A proline sits in an exposed loop of the target, a tRNA-specific adenosine deaminase from Methanomicrobia, with an isoleucine on either side. Our binder is a nanobody, numbered sequentially along its chain. Every structure and outcome here comes from a computer prediction, with no laboratory measurement behind it.

Target: MDRFMKSAIEEATKGLSEGGIPIGSVLVKESRIIGKGHNQRIQKSDPMAHAEIDCLRNAGRIGSYKDTVLYSTLMPCYLCAGAVVQFGIKKVVVGESRTFEGALQ

Starting binder, our first working design: QVQLVESGGGLVQAGGSLRLSCAASGSIGYTLAMGWYRQAPGKQRELVATIMRSGTLVYADSVKGRFTISRDNAKNTVYLQMNSLKPEDTAVYYCRHISVPRGDIYDYWGQGTQVTVSS

Co-folded model of the target and the binder:
């Protein structure tokens, strides 16, 4: 298993232990994790607190996202796909996509 | 709507074994995770074990090596094999089912089954 996807799964398990939904994401630049996050919809009572959004918020203002890779344990929804496109994120690697249809083509 | 039916709880002596089952029925949809939490009197509900759709297994440190989670996808059933039981494992065990169809999250809990481990 890819070490970055493993880190995204670790974020998902943090969410699970908090009583939340086990979805995690990490943002990678130059082979380094520069942001991590997990779904916090239950923990924060916030319908917009998706793993990818939490991850991007924790990464913060890094200048450009164009040379980053976003790892997510589940296919991003329309909200998160919009962020990926808006920020010009180079690539998204998804851990589980076979039975869940997200917004990405 | 998903219904969860738990079974397999009971009274057992320390060192003994129990197997919990949780059968899911209804409009299940896309299953993200199935697992078990427990709550002892006066304590917060805590994770015991979860099996994610990917096959990833998550265990609380206190049960690693003693408990095994497994699933039968054809029956939409998750099992918890509990070996080498200790009095500290005494709790109500709750099945949890997380379904994520089309961007919505559905989080279901069973009614709970009592596990009592006598010394």
């Amino acid at each position: 298993m890819d070490r970055f996807m493993k880190s995204a799964i670790e974020e998902a398990t943090k969410g699970l232990s908090e009583g939340g939904i086990p979805i995690g994401s990490v943002l990678v630049k130059e082979s380094r994790i520069i942001g991590k996050g997990h779904n916090q919809r239950i923990q924060k009572s916030d319908p917009m607190a998706h793993a990818e959004i939490d991850c991007l918020r924790n990464a913060g203002r890094i200048g450009s996202y164009k040379d980053t890779v976003l790892y997510s344990t589940l296919m991003p929804c329309y909200l998160c796909a919009g962020a990926v496109v808006q920020f010009g994120i180079k690539k998204v690697v998804v851990g589980e996509s076979r039975t869940f249809e997200g917004a990405l083509q | 709507q998903v219904q969860l039916v738990e079974s397999g709880g009971g009274l057992v002596q320390a060192g003994g074994s129990l197997r919990l089952s949780c059968a899911a029925s209804g409009s299940i949809g896309y299953t993200l995770a199935m697992g078990w939490y427990r709550q002892a009197p006066g304590k917060q509900r805590e994770l015991v074990a979860t099996i994610m759709r990917s096959g990833t297994l998550v265990y609380a440190d206190s049960v690693k090596g003693r408990f095994t989670i497994s699933r039968d996808n054809a029956k939409n059933t998750v099992y918890l094999q509990m070996n080498s039981l200790k009095p500290e494992d005494t709790a109500v065990y709750y099945c949890r089912h997380i379904s994520v169809p089309r961007g919505d999250i559905y989080d279901y809990w069973g009614q709970g089954t009592q596990v009592t481990v006598s010394s």

## Mutant 1

In the binder, CDR1's Tyr30 rests on target Leu74 and Thr99, while CDR3's Arg96 hydrogen-bonds to the backbone of target Gly19 and Gly20. What do tyrosine 30 to arginine and arginine 96 to lysine do to binding?

Result: Predicted binding becomes far weaker. No reliable pose emerges; perhaps lysine cannot reproduce arginine's spread of hydrogen bonds, though either mutation could be responsible.

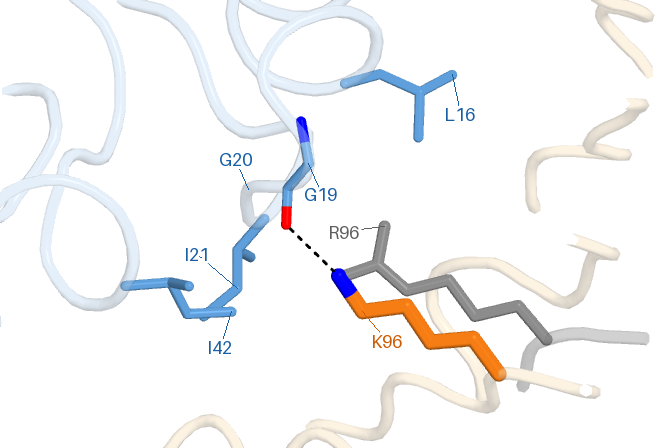
Arginine 96 to lysine near target Gly19 and Gly20, with the old side chain gray, the new orange and the target blue. In every panel, a dashed line is a polar contact in that particular model; a bond that most other predictions lack is treated as absent in the text.

## Mutant 2

Arg53 in CDR2 touches target Glu96, and Val100 in CDR3 grazes target Leu74. With arginine 53 to phenylalanine and valine 100 to isoleucine, would the binder hold less well?

Result: No, about as well, by prediction. Phe53 still meets Glu96, and Ile100 packs against target Leu74 and Phe100 without evident benefit. We keep the working design.

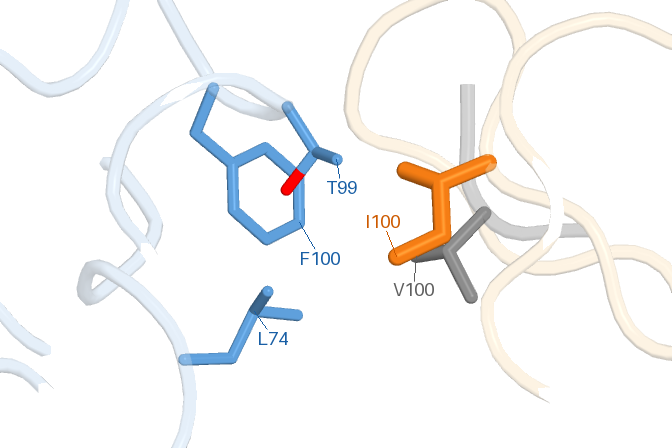
Valine 100 to isoleucine, with target Leu74, Thr99 and Phe100.

## Mutant 3

Besides Tyr30's contacts, CDR1's Ala33 brushes target Pro22, CDR2's Met52 leans on it, and CDR3's Ile98 covers it and target Ile21. Tyrosine 30 to valine, alanine 33 to methionine, methionine 52 to asparagine and isoleucine 98 to phenylalanine: good idea or bad?

Result: Bad; predicted binding drops steeply. The binder finds no dependable placement, and we cannot single out a culprit.

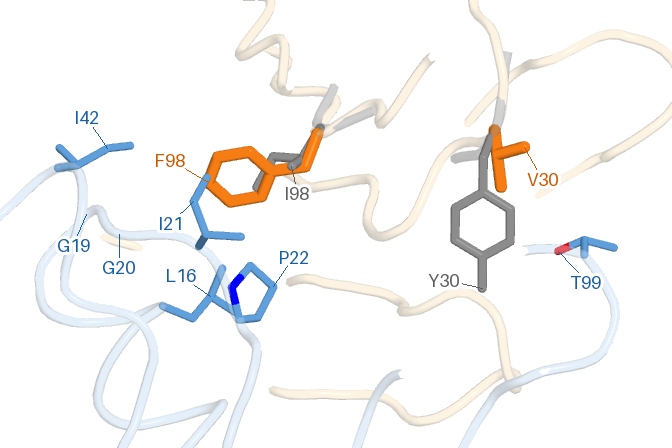
Tyrosine 30 to valine and isoleucine 98 to phenylalanine, laid onto the earlier pose near target Ile21, Pro22 and Thr99.

## Mutant 4

In CDR2, Ser54 and Thr56 just reach target Glu96 and Ile9, respectively. Would serine 54 to alanine and threonine 56 to isoleucine improve the binder?

Result: Probably, says the prediction, and this becomes the working design. Ala54 makes no lasting contact, but Ile56 packs against Ile9, plausibly a better hydrophobic match. Binder Met52 also reaches target Leu16, and binder Arg53 forms a salt bridge with Glu96.

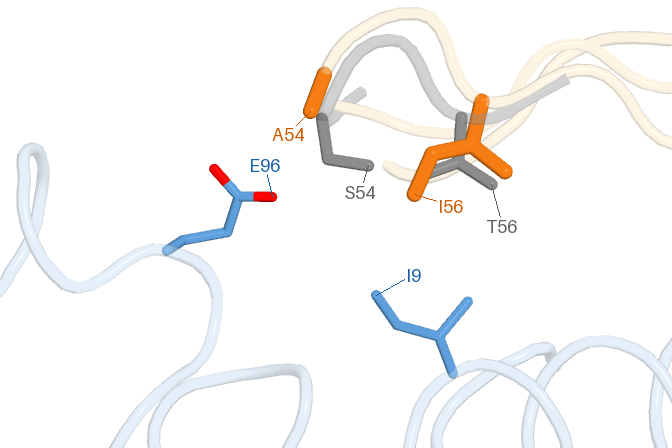
Threonine 56 to isoleucine and serine 54 to alanine, with target Ile9 and Glu96.

## Mutant 5

CDR2's Val58 lies against the target's helical Thr13 and Leu16, and Ile98 against target Ile21 and Pro22. How do valine 58 to alanine and isoleucine 98 to valine affect binding?

Result: It is predicted to weaken. Ala58 only skims Thr13, and Val98 keeps just Pro22, suggesting that the shorter side chains leave hydrophobic surface uncovered.

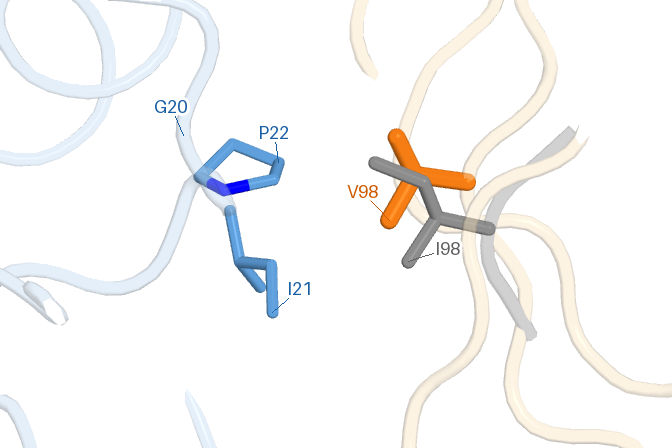
Isoleucine 98 to valine, with target Gly20, Ile21 and Pro22.

## Mutant 6

CDR1's Leu32 contacts target Pro22 and Ile23, Ile98 sits as before, and CDR3's Gly103 and Tyr106 have no steady partner. Would leucine 32 to histidine, isoleucine 98 to phenylalanine, glycine 103 to arginine and tyrosine 106 to phenylalanine bind less well?

Result: No, predicted binding improves, so we carry all four forward. In a shifted pose, His32 hydrogen-bonds to Pro22's backbone and touches target Leu74, while Phe98 spans target Leu16, Ile21 and Pro22. Arg103 reaches target Pro76 and Tyr78; Phe106 stays free. Added hydrogen bonding and broader packing may both help.

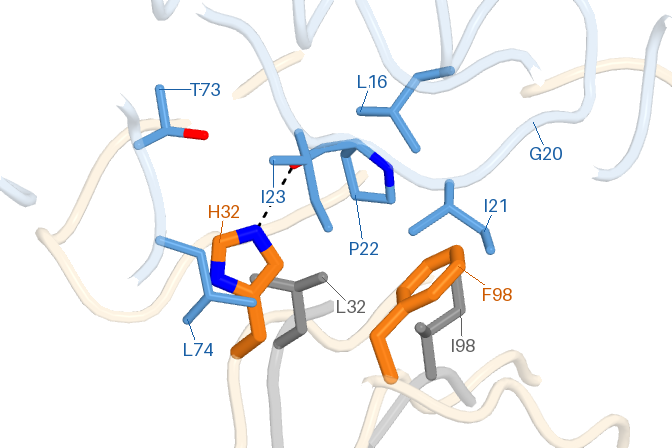
Leucine 32 to histidine and isoleucine 98 to phenylalanine, with target Leu16, Ile21, Pro22 and Leu74.

## Mutant 7

CDR1's Met34 makes no regular target contact, and Val100 now packs against target Leu74. Are methionine 34 to arginine and valine 100 to asparagine a good idea?

Result: Yes, predicted affinity rises, giving a new working design. Neither new residue holds the target, so the effect seems indirect. The pose shifts, bringing binder His32 onto target Ile21 and Ile23 and binder Ala33 onto target Pro22, while Tyr30 loosens from Leu74.

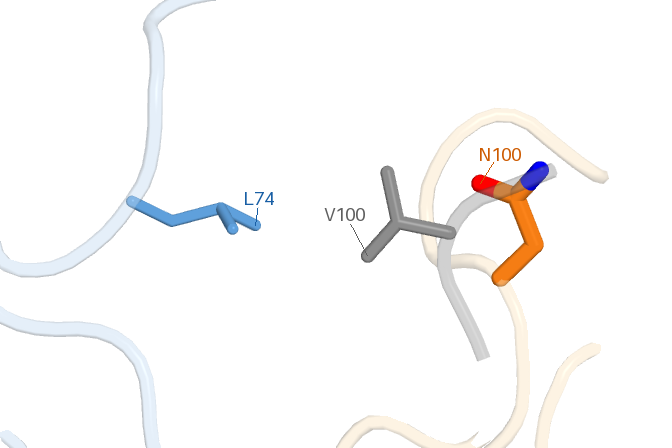
Valine 100 to asparagine, with target Leu74.

## Mutant 8

His32 now touches target Ile21, Pro22, Ile23 and Leu74, and Ala33 touches Pro22. Would histidine 32 to leucine and alanine 33 to phenylalanine make a better binder?

Result: Probably not; the prediction is far worse. Leu32 retains only Pro22 and Ile23, without the hydrogen bond. Phe33 adds target Leu16, but its bulk may force the accompanying shift in pose.

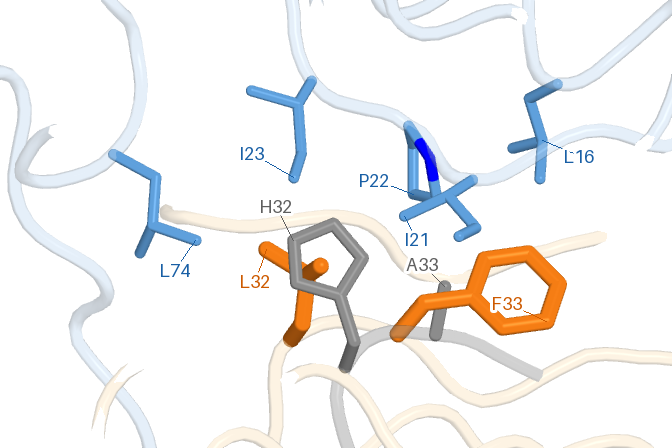
Histidine 32 to leucine and alanine 33 to phenylalanine, with target Leu16, Ile21, Pro22 and Ile23.

## Mutant 9

Arg96 bonds to target Gly19's backbone, and CDR3's Asp107 lies against target Ile42. What follows from arginine 96 to methionine and aspartate 107 to tryptophan?

Result: Much weaker predicted binding, with no trustworthy pose. Methionine's side chain cannot donate that hydrogen bond, a plausible contributor.

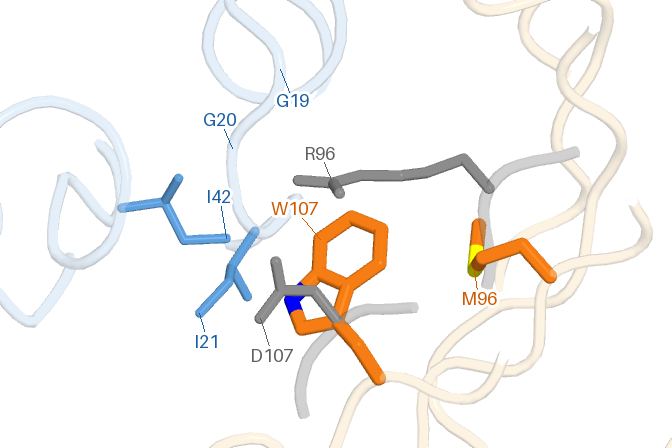
Arginine 96 to methionine and aspartate 107 to tryptophan, with target Gly19 and Ile42.

## Mutant 10

Phe106 now covers target Ile21, Arg41 and Ile42, with Asp107 also on Ile42. Would phenylalanine 106 to arginine and aspartate 107 to tryptophan bind less well?

Result: Yes, less well in the model. Arg106 leaves the surface and Trp107 takes over its patch, but the pose shifts and CDR1 loses packing. Since tryptophan here still permits a pose, suspicion in the previous mutant falls more on Met96.

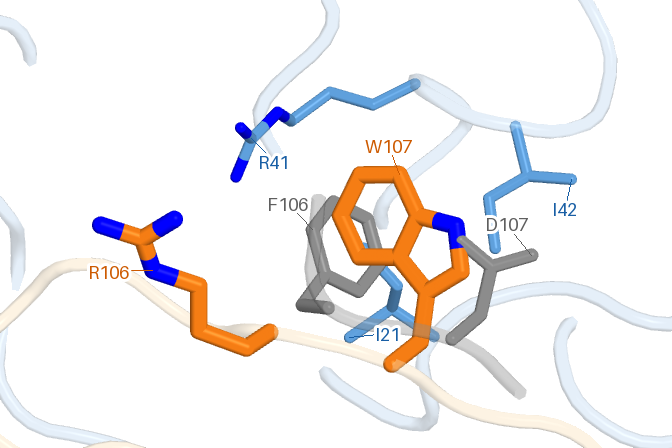
Phenylalanine 106 to arginine and aspartate 107 to tryptophan, with target Ile21, Arg41 and Ile42.

## Mutant 11

Tyr30 lightly touches target Leu74 and Glu96, while Ala33 meets target Pro22. Tyrosine 30 to leucine with alanine 33 to glycine: wise or unwise?

Result: Unwise; computed binding falls sharply. Neither replacement keeps a contact, and binder His32 slips off target Ile21 and Ile23. The original pair may help seat CDR1.

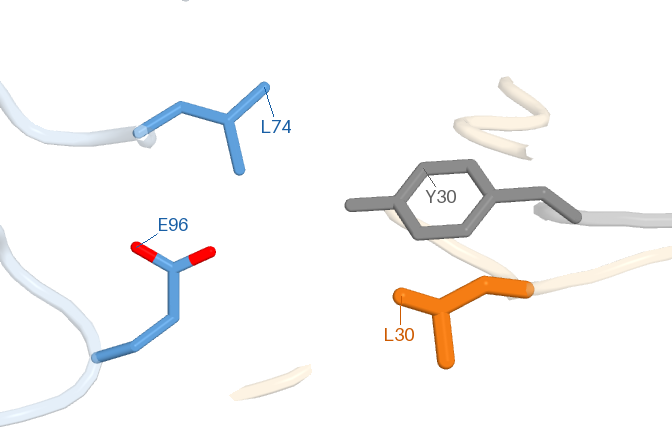
Tyrosine 30 to leucine, with target Leu74 and Glu96.

## Mutant 12

In CDR3, Ser99 grazes target Ile21 and Asp104 grazes target Arg41. Would serine 99 to glycine and aspartate 104 to serine help?

Result: Probably not; predicted binding looks unchanged. Gly99 still brushes Ile21 and Ser104 loses touch, so these side chains seem peripheral. The working design stays.

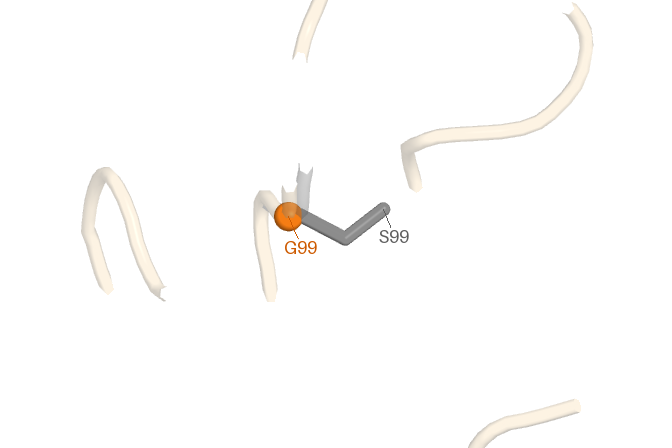
Serine 99 to glycine, with no target residue close enough to draw.

## Mutant 13

Tyr30 skims target Leu74 and Glu96, and Arg103's backbone now hydrogen-bonds to target Arg41. What effect have tyrosine 30 to phenylalanine and arginine 103 to tyrosine?

Result: Binding is predicted to be far weaker. Yet Phe30 still grazes Leu74 and Tyr103 keeps the backbone bond, so the contacts do not explain the drop.

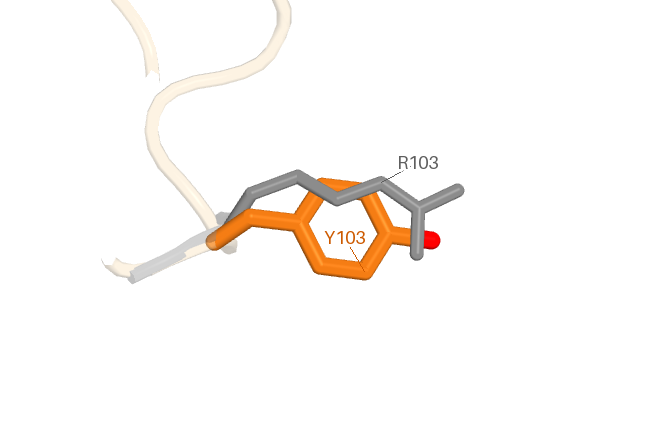
Arginine 103 to tyrosine, with no target residue close enough to draw.

## Mutant 14

CDR2's Thr50 rests on target Leu16, Arg96 holds target Gly19, and Phe106 and Asp107 share target Ile42. Would threonine 50 to leucine, arginine 96 to tryptophan, phenylalanine 106 to tyrosine and aspartate 107 to lysine bind less well?

Result: Yes, far less well by prediction, and no convincing pose appears. Losing Arg96 is again one suspect among several.

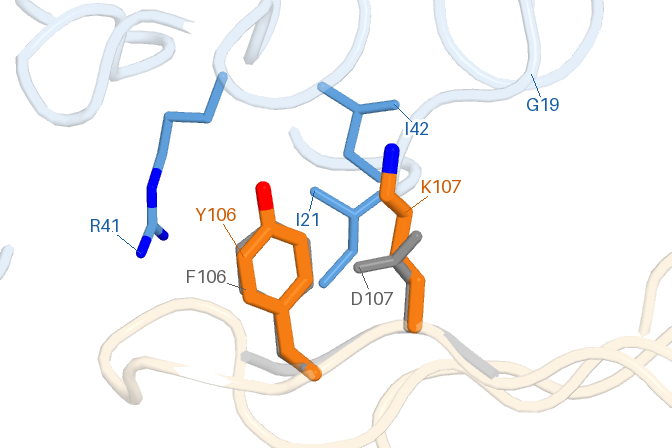
Phenylalanine 106 to tyrosine and aspartate 107 to lysine, laid onto the earlier pose near target Ile21, Arg41 and Ile42.

## Mutant 15

Phe98 covers target Gly20, Ile21 and Pro22, and Phe106 covers target Ile21, Arg41 and Ile42. Are phenylalanine 98 to valine and phenylalanine 106 to serine a good idea?

Result: No, expected binding plunges. Both replacements make only glancing contacts, probably being too small to enclose Ile21.

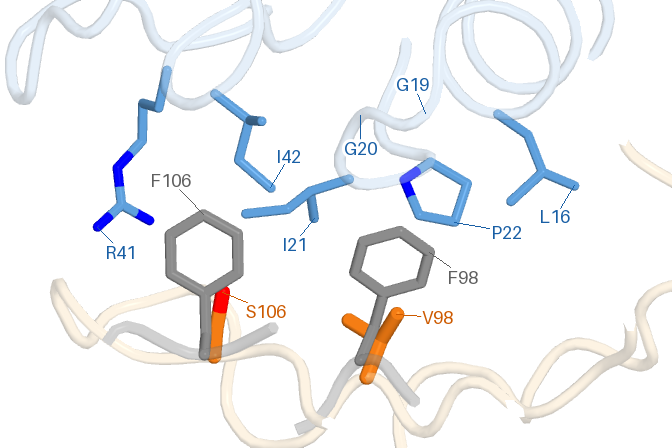
Phenylalanine 98 to valine and phenylalanine 106 to serine, with target Ile21, Pro22, Arg41 and Ile42.

## Mutant 16

His32 grips the target's Pro22 loop, while Ile56, Arg96 and Asp104 meet target Ile9, Gly19 and, faintly, Arg41. Would histidine 32 to arginine, isoleucine 56 to leucine, arginine 96 to lysine and aspartate 104 to asparagine improve things?

Result: Probably not; the prediction is much worse. The binder lands differently, with Arg32 on target Leu104, Leu56 near target Val84 and Lys96 paired with target Glu101. Losing two backbone hydrogen bonds together may release the original pose.

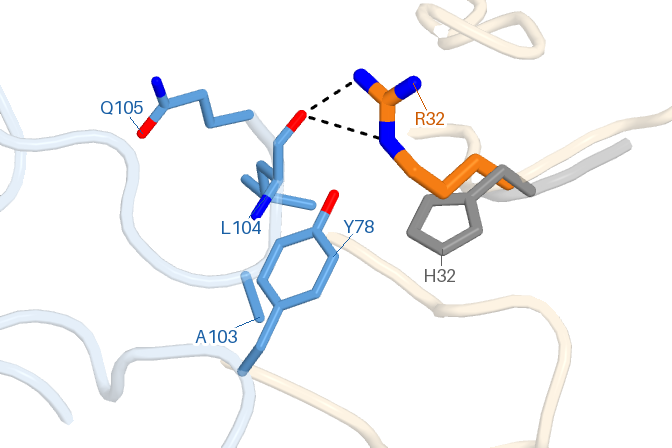
Histidine 32 to arginine, with the old binder laid onto the new pose near target Tyr78, Ala103, Leu104 and Gln105.

## What this target wants

The best design is mutant 7, which also carries the mutations of mutants 4 and 6 and is predicted to bind far better than the start.

Its sequence: QVQLVESGGGLVQAGGSLRLSCAASGSIGYTHARGWYRQAPGKQRELVATIMRAGILVYADSVKGRFTISRDNAKNTVYLQMNSLKPEDTAVYYCRHFSNPRRDIFDYWGQGTQVTVSS

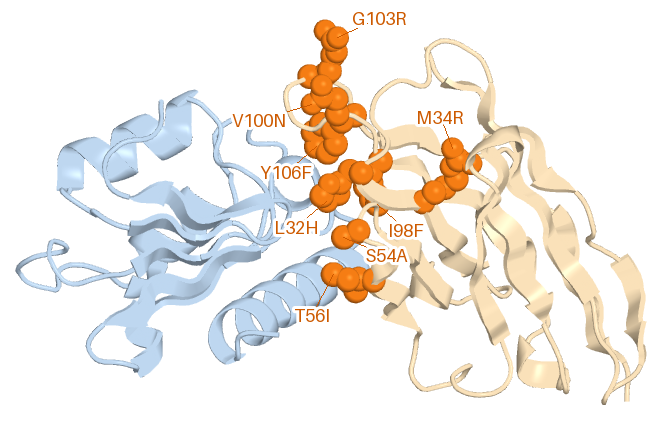
The final complex, with the target pale blue, the binder pale orange and side chains that differ from the start as orange spheres.

The predictions favor enclosing the target's Ile21 and Pro22 with binder phenylalanines at 98 and 106, a histidine at 32 that both packs and hydrogen-bonds, and a small alanine at 33. They favor polar partners for exposed target backbone: Arg96 for Gly19, and framework Tyr37 for Leu16. Along the target helix bearing Ile9, Thr13 and Leu16, they favor hydrophobic cover from binder Ile56 and Val58.

They argue against shrinking positions 98 and 106, and against replacing Tyr30, His32, Ala33 or Arg96. Every mutant changed several residues together, so each preference remains an inference.